# Minibinder design against a phage protein

The target is a phage protein, or possibly one domain of it.

Target sequence: MKHKLLKIANDLNTLIIYSKENVECSFETGVCEDEVILFFHHYSDEYNTEVKNILFAEYHTSEALHDKFELAKKVIKGECLIDE

Starting binder sequence: LEEIFEQIEENLEILKRFGGTTLMEVVMFMMGVLERKVEEGDVSEEDKERARELKEEVEEVVEELNSN

Predicted structure:
Amino acid sequence: MKHKLLKIANDLNTLIIYSKENVECSFETGVCEDEVILFFHHYSDEYNTEVKNILFAEYHTSEALHDKFELAKKVIKGECLIDE
Amino acid sequence: LEEIFEQIEENLEILKRFGGTTLMEVVMFMMGVLERKVEEGDVSEEDKERARELKEEVEEVVEELNSN
């Protein structure tokens, strides 16, 4: 599971760093008691909270992680918002 | 308004467990948005009290994280 999260983190950070879009986002890795969680944050005035996140955790299924990863890629490209 | 409360509360629980400077900043940012909406909007006294209590909880968590 941690190797899958590592690949997601590396791929998303690469996309964020080399993105040509002016998308306000950030990425963070958290660890507690040998459990890893990844946070992707996206800032937009279209959200009621003006920011939303996508969480990638070890307790998520492989299918959920894939769907979250695909969503995060679209958000970084400026193609959609988190949850729509 | 409920969505904003839920987002702050959910992220605060994650922050308590995993920490992180970026997540702390996001929670504080969301709290600022909530405070603005409470000030600008037609908000019930119940929701104003809930926002005040949530702000106290957020400040406690942030202070604890910054003390380490």

All structures and outcomes here are computed, so any gain or loss in binding is a prediction, not a measurement.

## Step 1: F18L, V26I

With F18L and V26I, the binder scores below the starting design, which remains the incumbent. Binder F18, in helix 1, packs against target C32, E35, I37 and F39, while V26, in helix 2, rests on target H41 and V51. The variant has no reliable modelled pose. Leucine may cover too little of the first patch, or isoleucine may crowd the second.

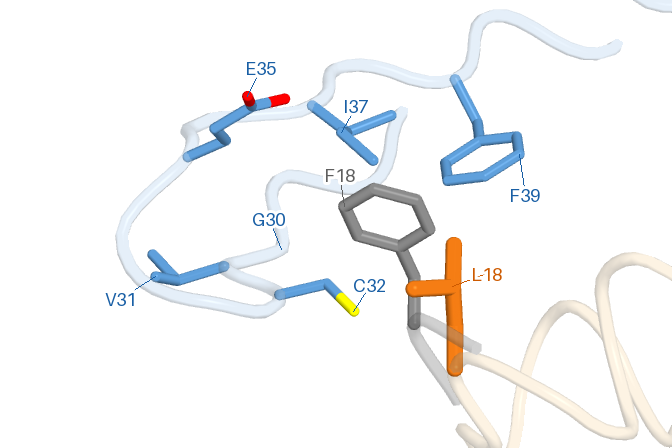
Binder change F18L beside target C32, E35, I37 and F39, with the old side chain gray, the new one orange and target residues blue. Throughout, dashed lines are the polar contacts of just the one model drawn; a bond that most other predictions lack is treated as absent in the text.

## Step 2: I4M, F29L

I4M and F29L score about level with the incumbent and are not kept. In helix 1, methionine covers target N48 and T49 as isoleucine does. In helix 2, L29 keeps the phenylalanine's contacts with target Y43 and V51 but leaves E50. Binder Q7 gains a hydrogen bond to target T49, and binder T22 and V26 reach target H41 and Y43, respectively. The ring at position 29 appears dispensable.

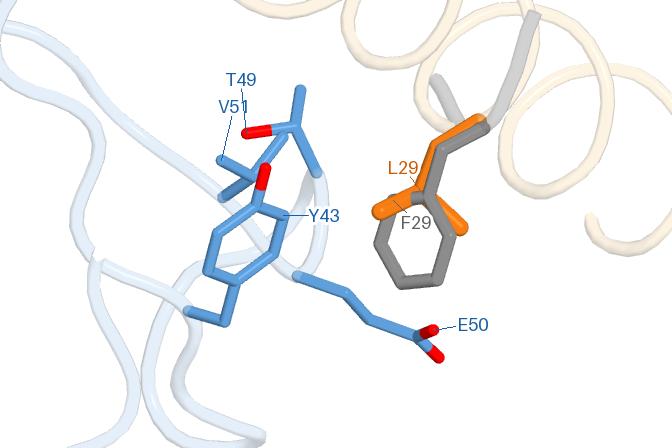
Binder change F29L with target Y43, T49, E50 and V51.

## Step 3: F18Y, R36Q, K37P

The combination of F18Y, R36Q and K37P scores below the incumbent. Its placement on the target is uncertain, and each change is a plausible cause. Tyrosine adds a hydroxyl at a largely nonpolar patch, glutamine removes the charge that pairs binder R36 with target E50, and proline may distort helix 2 where K37 grazes target N48.

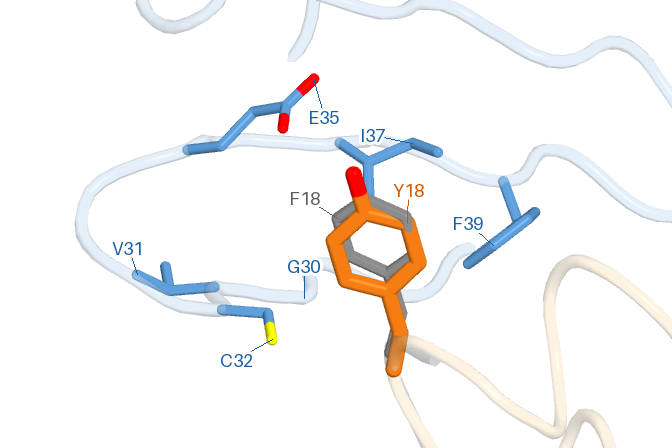
Binder change F18Y near target C32, E35, I37 and F39.

## Step 4: I4V, V26A, F29T

I4V, V26A and F29T together score above the incumbent, and the variant takes its place. All three side chains shrink. Binder V4 only brushes target N48 and T49, but A26 still packs against target H41 and V51, and T29 against Y43 and V51.

Binder T22 gains hydrogen bonds to target E28 and H41. Binder L23 reaches H41 but gives up its backbone bond to E28, and binder I14 leaves target F39. Less bulk may let helix 2 settle better on the target's strands, though no single change can be credited.

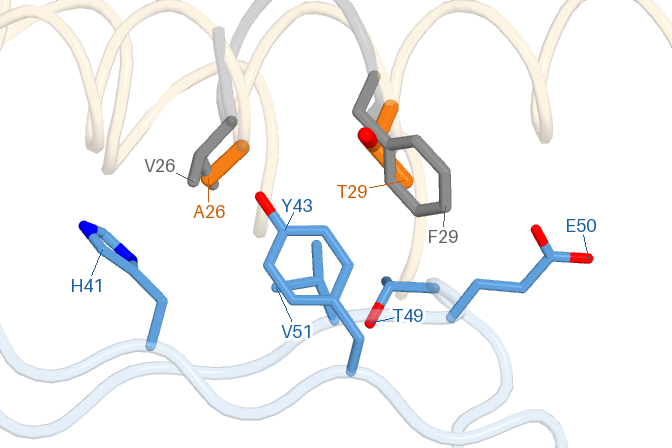
Binder changes F29T and V26A facing target H41, Y43, E50 and V51.

## Step 5: V4N, T22N

V4N with T22N scores above the incumbent and is carried forward. Binder N4 turns a marginal contact into a hydrogen bond with target N48, a polar loop residue. At the start of helix 2, N22 trades threonine's side-chain bonds to target E28 and H41 for one to the backbone of target F27, keeping its own backbone bond to E28. Binder I14 regains target F39, and F18 extends onto target G30 and V31. Both the new bonds and the broader packing may help.

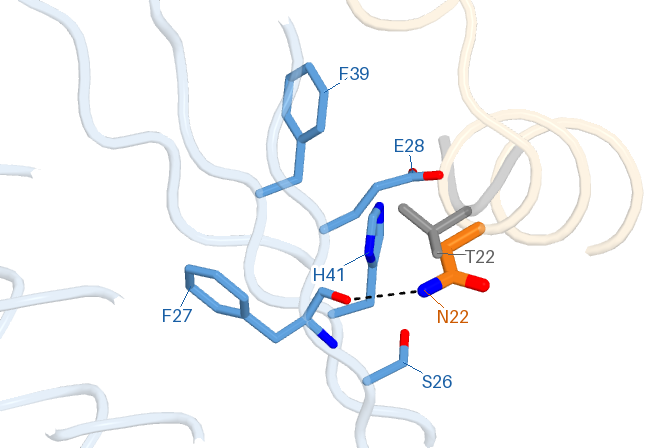
Binder change T22N beside target S26, F27, E28 and H41.

## Step 6: N4I, R36K, L65F

N4I, R36K and L65F put the score below the incumbent's. Isoleucine packs against target N48 and T49 but cannot form asparagine's hydrogen bond, and binder K37 also loses its bond to N48. Binder K36 fails to keep arginine's salt bridge with target E50. Position 65, in helix 3, makes no lasting contact with either side chain. The lost polar contacts are the likeliest cause.

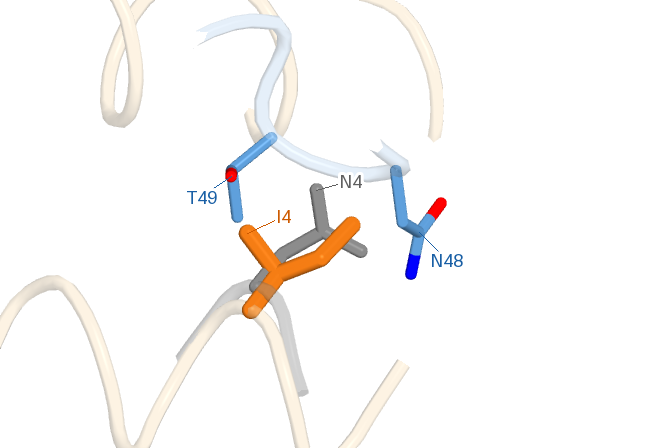
Binder change N4I next to target N48 and T49.

## Step 7: N4L, F18L, A26L

With N4L, F18L and A26L, the design scores far below the incumbent and yields no dependable complex. Position 4 can no longer offer its side-chain bond to target N48, and position 18 loses the ring that spans target G30, V31, C32, E35, I37 and F39. Binder A26 lies close enough for a backbone hydrogen bond to target Y43, so leucine may not fit there.

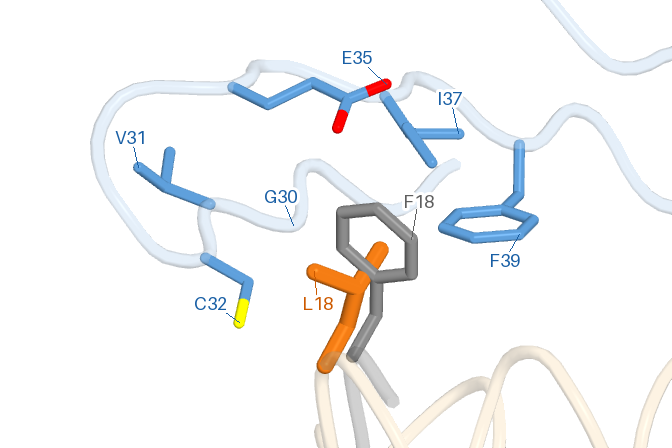
Binder change F18L among target G30, V31, C32, I37 and F39.

## Step 8: I14F, N22Y

The pair I14F and N22Y scores above the incumbent and replaces it. Binder I14 touches only target F39, whereas F14 reaches I37, F39 and L55, a hydrophobic surface well suited to a large ring. Binder Y22 gives up the bond to the backbone of target F27, packs against S26 and E28, and retains the backbone bond to E28. The added packing plausibly outweighs the lost bond, but the two changes are not separated.

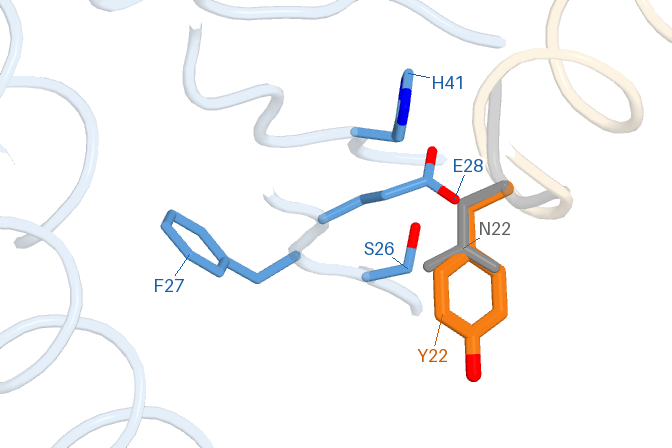
Binder change N22Y with target S26, F27, E28 and H41.

## Step 9: E3D, Y22Q, E25R

E3D, Y22Q and E25R lift the score above the incumbent's, and all three are kept. Binder D3 holds the hydrogen bond to target N48 but loses the salt bridge to K52. Binder Q22 preserves tyrosine's contacts and adds a hydrogen bond to target S26. In helix 2, E25 hardly reaches target Y43, whereas R25 packs against it and forms a salt bridge with target E24. Reversing the charge next to that acidic residue probably contributes.

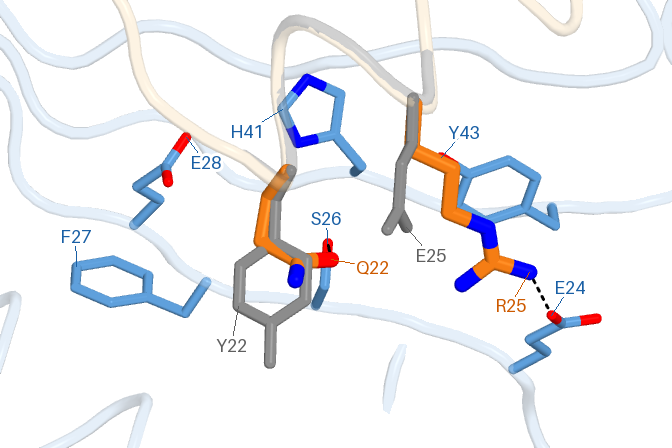
Binder changes Y22Q and E25R near target E24, S26, E28 and Y43.

## Step 10: V33Y, R36K

V33Y with R36K scores far below the incumbent, and the model cannot place the binder with confidence. Binder V33 packs against target T49 and E50, where tyrosine may be too large. Binder R36 by now only skims E50, which makes crowding at position 33 the stronger suspect, although R36K also appears in the lower-scoring step 6.

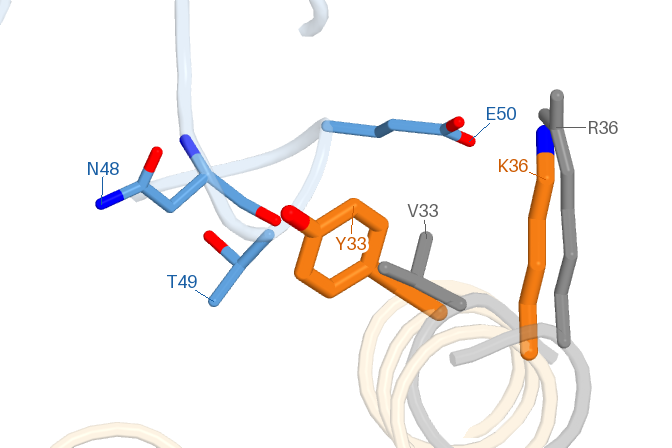
Binder changes V33Y and R36K beside target N48, T49 and E50.

## Step 11: F14E, L23F

F14E and L23F score far below the incumbent. Binder E14 makes no stable contact where phenylalanine covers target I37, F39 and L55, as might be expected of a charge facing a hydrophobic patch. Binder F23 retains leucine's packing against target F39 and H41 and its backbone bond to E28. Binder N4 gains a bond to the backbone of target N48, while Q22 loses its bond to target S26. The lost packing at position 14 is the most evident cost.

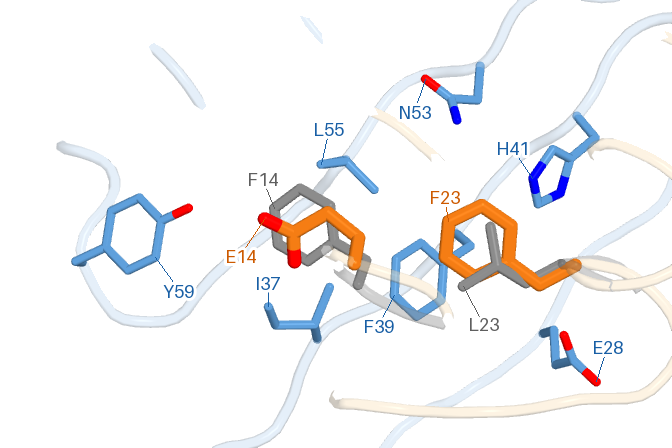
Binder changes L23F and F14E with target E28, I37, F39, H41 and L55.

## Step 12: N11Y, F18W, M30Q

N11Y, F18W and M30Q leave the design far below the incumbent in score, without a trustworthy pose. Tyrosine replaces the asparagine that bonds to target N53, tryptophan enlarges the ring at position 18, and glutamine puts a polar group where binder M30 packs against target V51. Any of these could disrupt the fit.

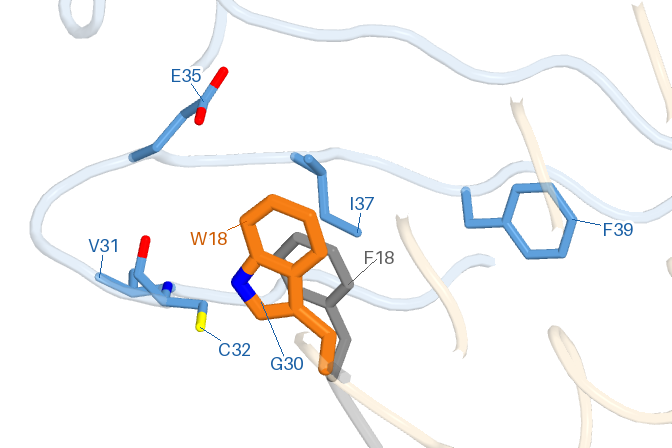
Binder change F18W at target G30, V31, C32, I37 and F39.

## Step 13: F18M, L23F, M30F

The variant carrying F18M, L23F and M30F scores far below the incumbent. No convincing pose emerges, even though all three positions stay hydrophobic. Methionine lacks the flat face of F18, and the new rings must fit where binder L23 meets target F39 and H41 and binder M30 meets target V51. Shape seems to matter as well as hydrophobicity.

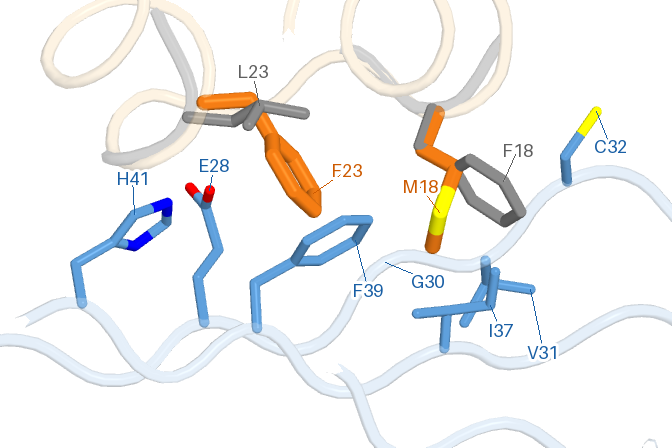
Binder changes F18M and L23F, laid onto the earlier design's pose, with target E28, I37, F39 and H41.

## Step 14: N4D, A26Q

N4D with A26Q scores far below the incumbent, and its binding mode is unresolved. Aspartate replaces the amide that bonds to target N48 and adds a charge beside binder D3. Glutamine needs much more room than alanine against target H41, Y43 and V51. Together with the isoleucine and leucine variants, this suggests that space at position 26 is tight.

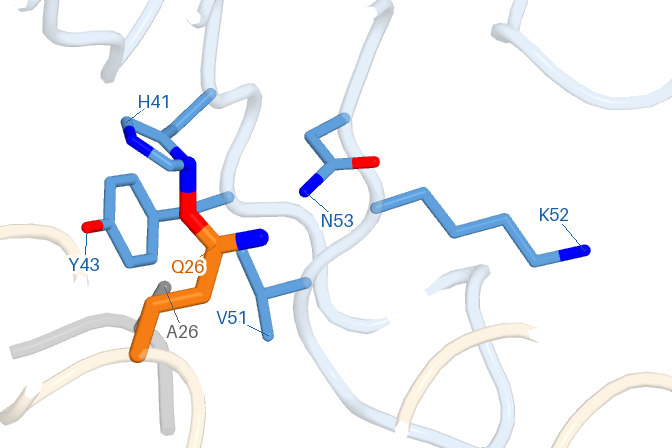
Binder change A26Q facing target H41, Y43 and V51.

## Step 15: Q7L, R17K

Q7L and R17K, both in helix 1, score below the incumbent. Binder L7 still packs against target T49, and K17 keeps the salt bridge to target E35 while adding contact with C32. These contacts do not explain the drop. It may reflect small shifts elsewhere, since binder D3 loses its bond to target N48 and binder A26 leaves target V51.

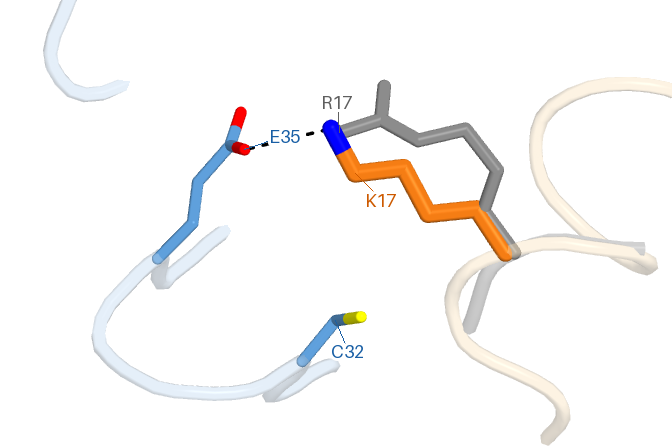
Binder change R17K beside target C32 and E35.

## Step 16: F18Y, L23Y

Two tyrosines, F18Y and L23Y, bring the score far below the incumbent's. Binder Y18 hydrogen-bonds to target E35 and still touches C32 and I37, but loses G30, V31 and F39. Binder Y23 keeps leucine's contacts. Binder F14 also leaves target F39, and A26 leaves target V51. One new hydrogen bond apparently cannot make up for so much lost packing.

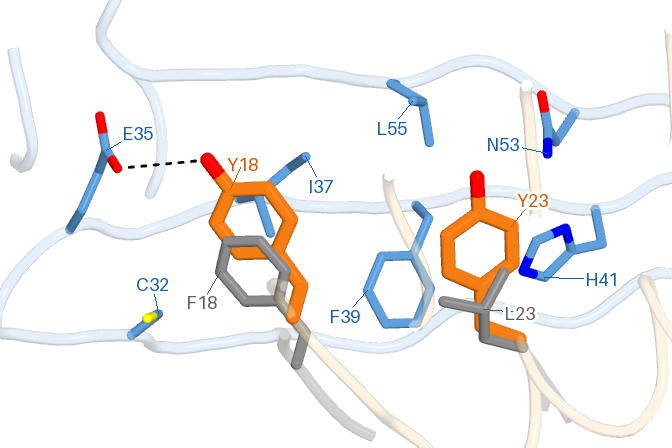
Binder changes F18Y and L23Y with target C32, E35, I37, F39 and H41.

## Step 17: R17D, G20E, M30L

With R17D, G20E and M30L, the score falls far below the incumbent's and no pose is well supported. Aspartate replaces the salt-bridge partner of target E35 with a like charge. Glutamate adds another negative charge near target E28, in a binder loop that may need glycine's flexibility. Leucine reshapes the contact with target V51. Charge repulsion is a reasonable, unconfirmed explanation.

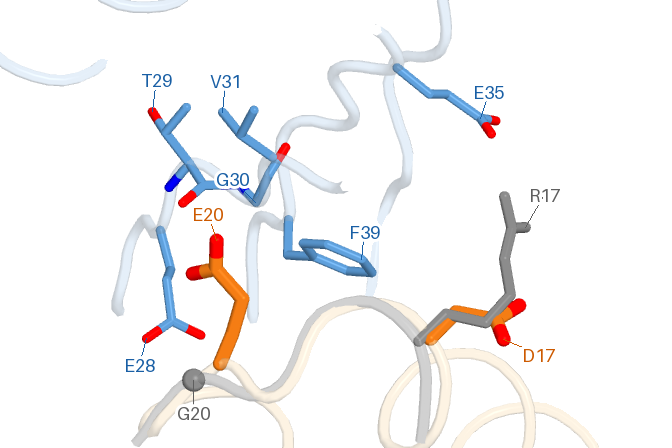
Binder changes G20E and R17D, laid onto the earlier design's pose, near target E28, G30 and E35.

## Step 18: T21P, L23I

T21P with L23I scores below the incumbent. Binder T21 forms a backbone hydrogen bond with target E28, whereas proline has no backbone NH and makes only glancing contact. Binder I23 keeps its own backbone bond to E28 but no longer packs against target F39 and H41, perhaps because it branches closer to the backbone. Either loss could account for the result.

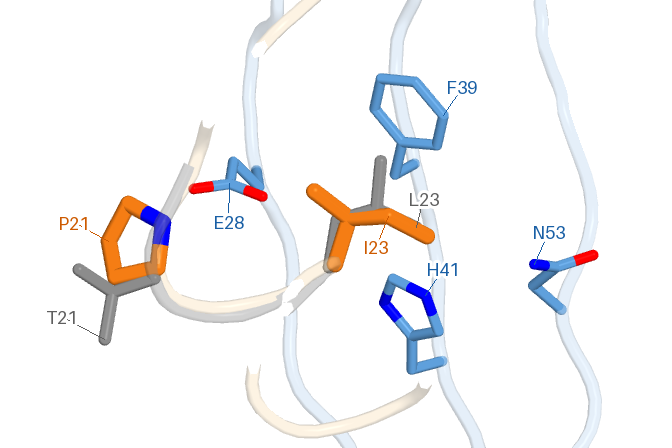
Binder changes L23I and T21P with target E28, F39 and H41.

## The resulting design

The best design is the one from step 9. It scores far above the start and has a confidently predicted interface, carrying E3D, I4N, I14F, T22Q, E25R, V26A and F29T.

Final binder sequence: LEDNFEQIEENLEFLKRFGGTQLMRAVMTMMGVLERKVEEGDVSEEDKERARELKEEVEEVVEELNSN

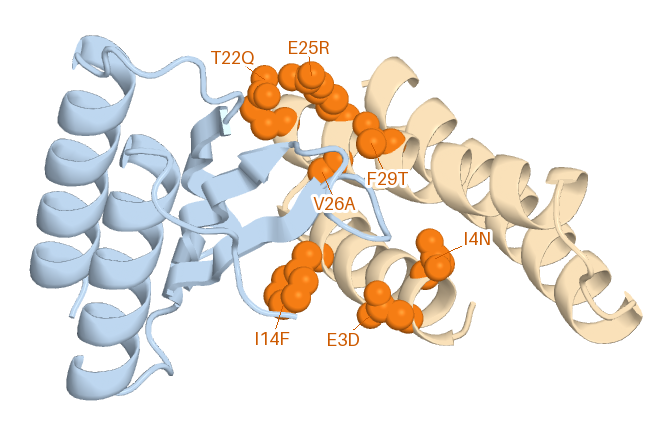
The final complex, with the target pale blue, the binder pale orange and side chains that differ from the start as orange spheres.

## What this target wants

The predictions favor phenylalanines at binder positions 14 and 18, covering the target's strand surface around I37 and F39, with L23 alongside on F39 and H41. Every variant replacing F18 or L23 scores lower, though always with other changes present. Along helix 2, they favor small side chains at positions 26 and 29, with M30 and V33 retained, against target Y43, V51 and the T49–E50 loop.

Around this core, the preferred contacts are polar. Binder D3, N4 and K37 bond to target N48, N11 to target N53, and Q22 to target S26, while the backbone of binder positions 21 to 23 holds target E28. Arginines at binder positions 17 and 25 pair with target E35 and E24.

The predictions argue against bulk at binder positions 26 and 33, rings at 23, a charge at 14, acidic residues at 17 and 20, and proline at 21. Because the changes come in groups, these preferences are firmer as a pattern than for any one residue.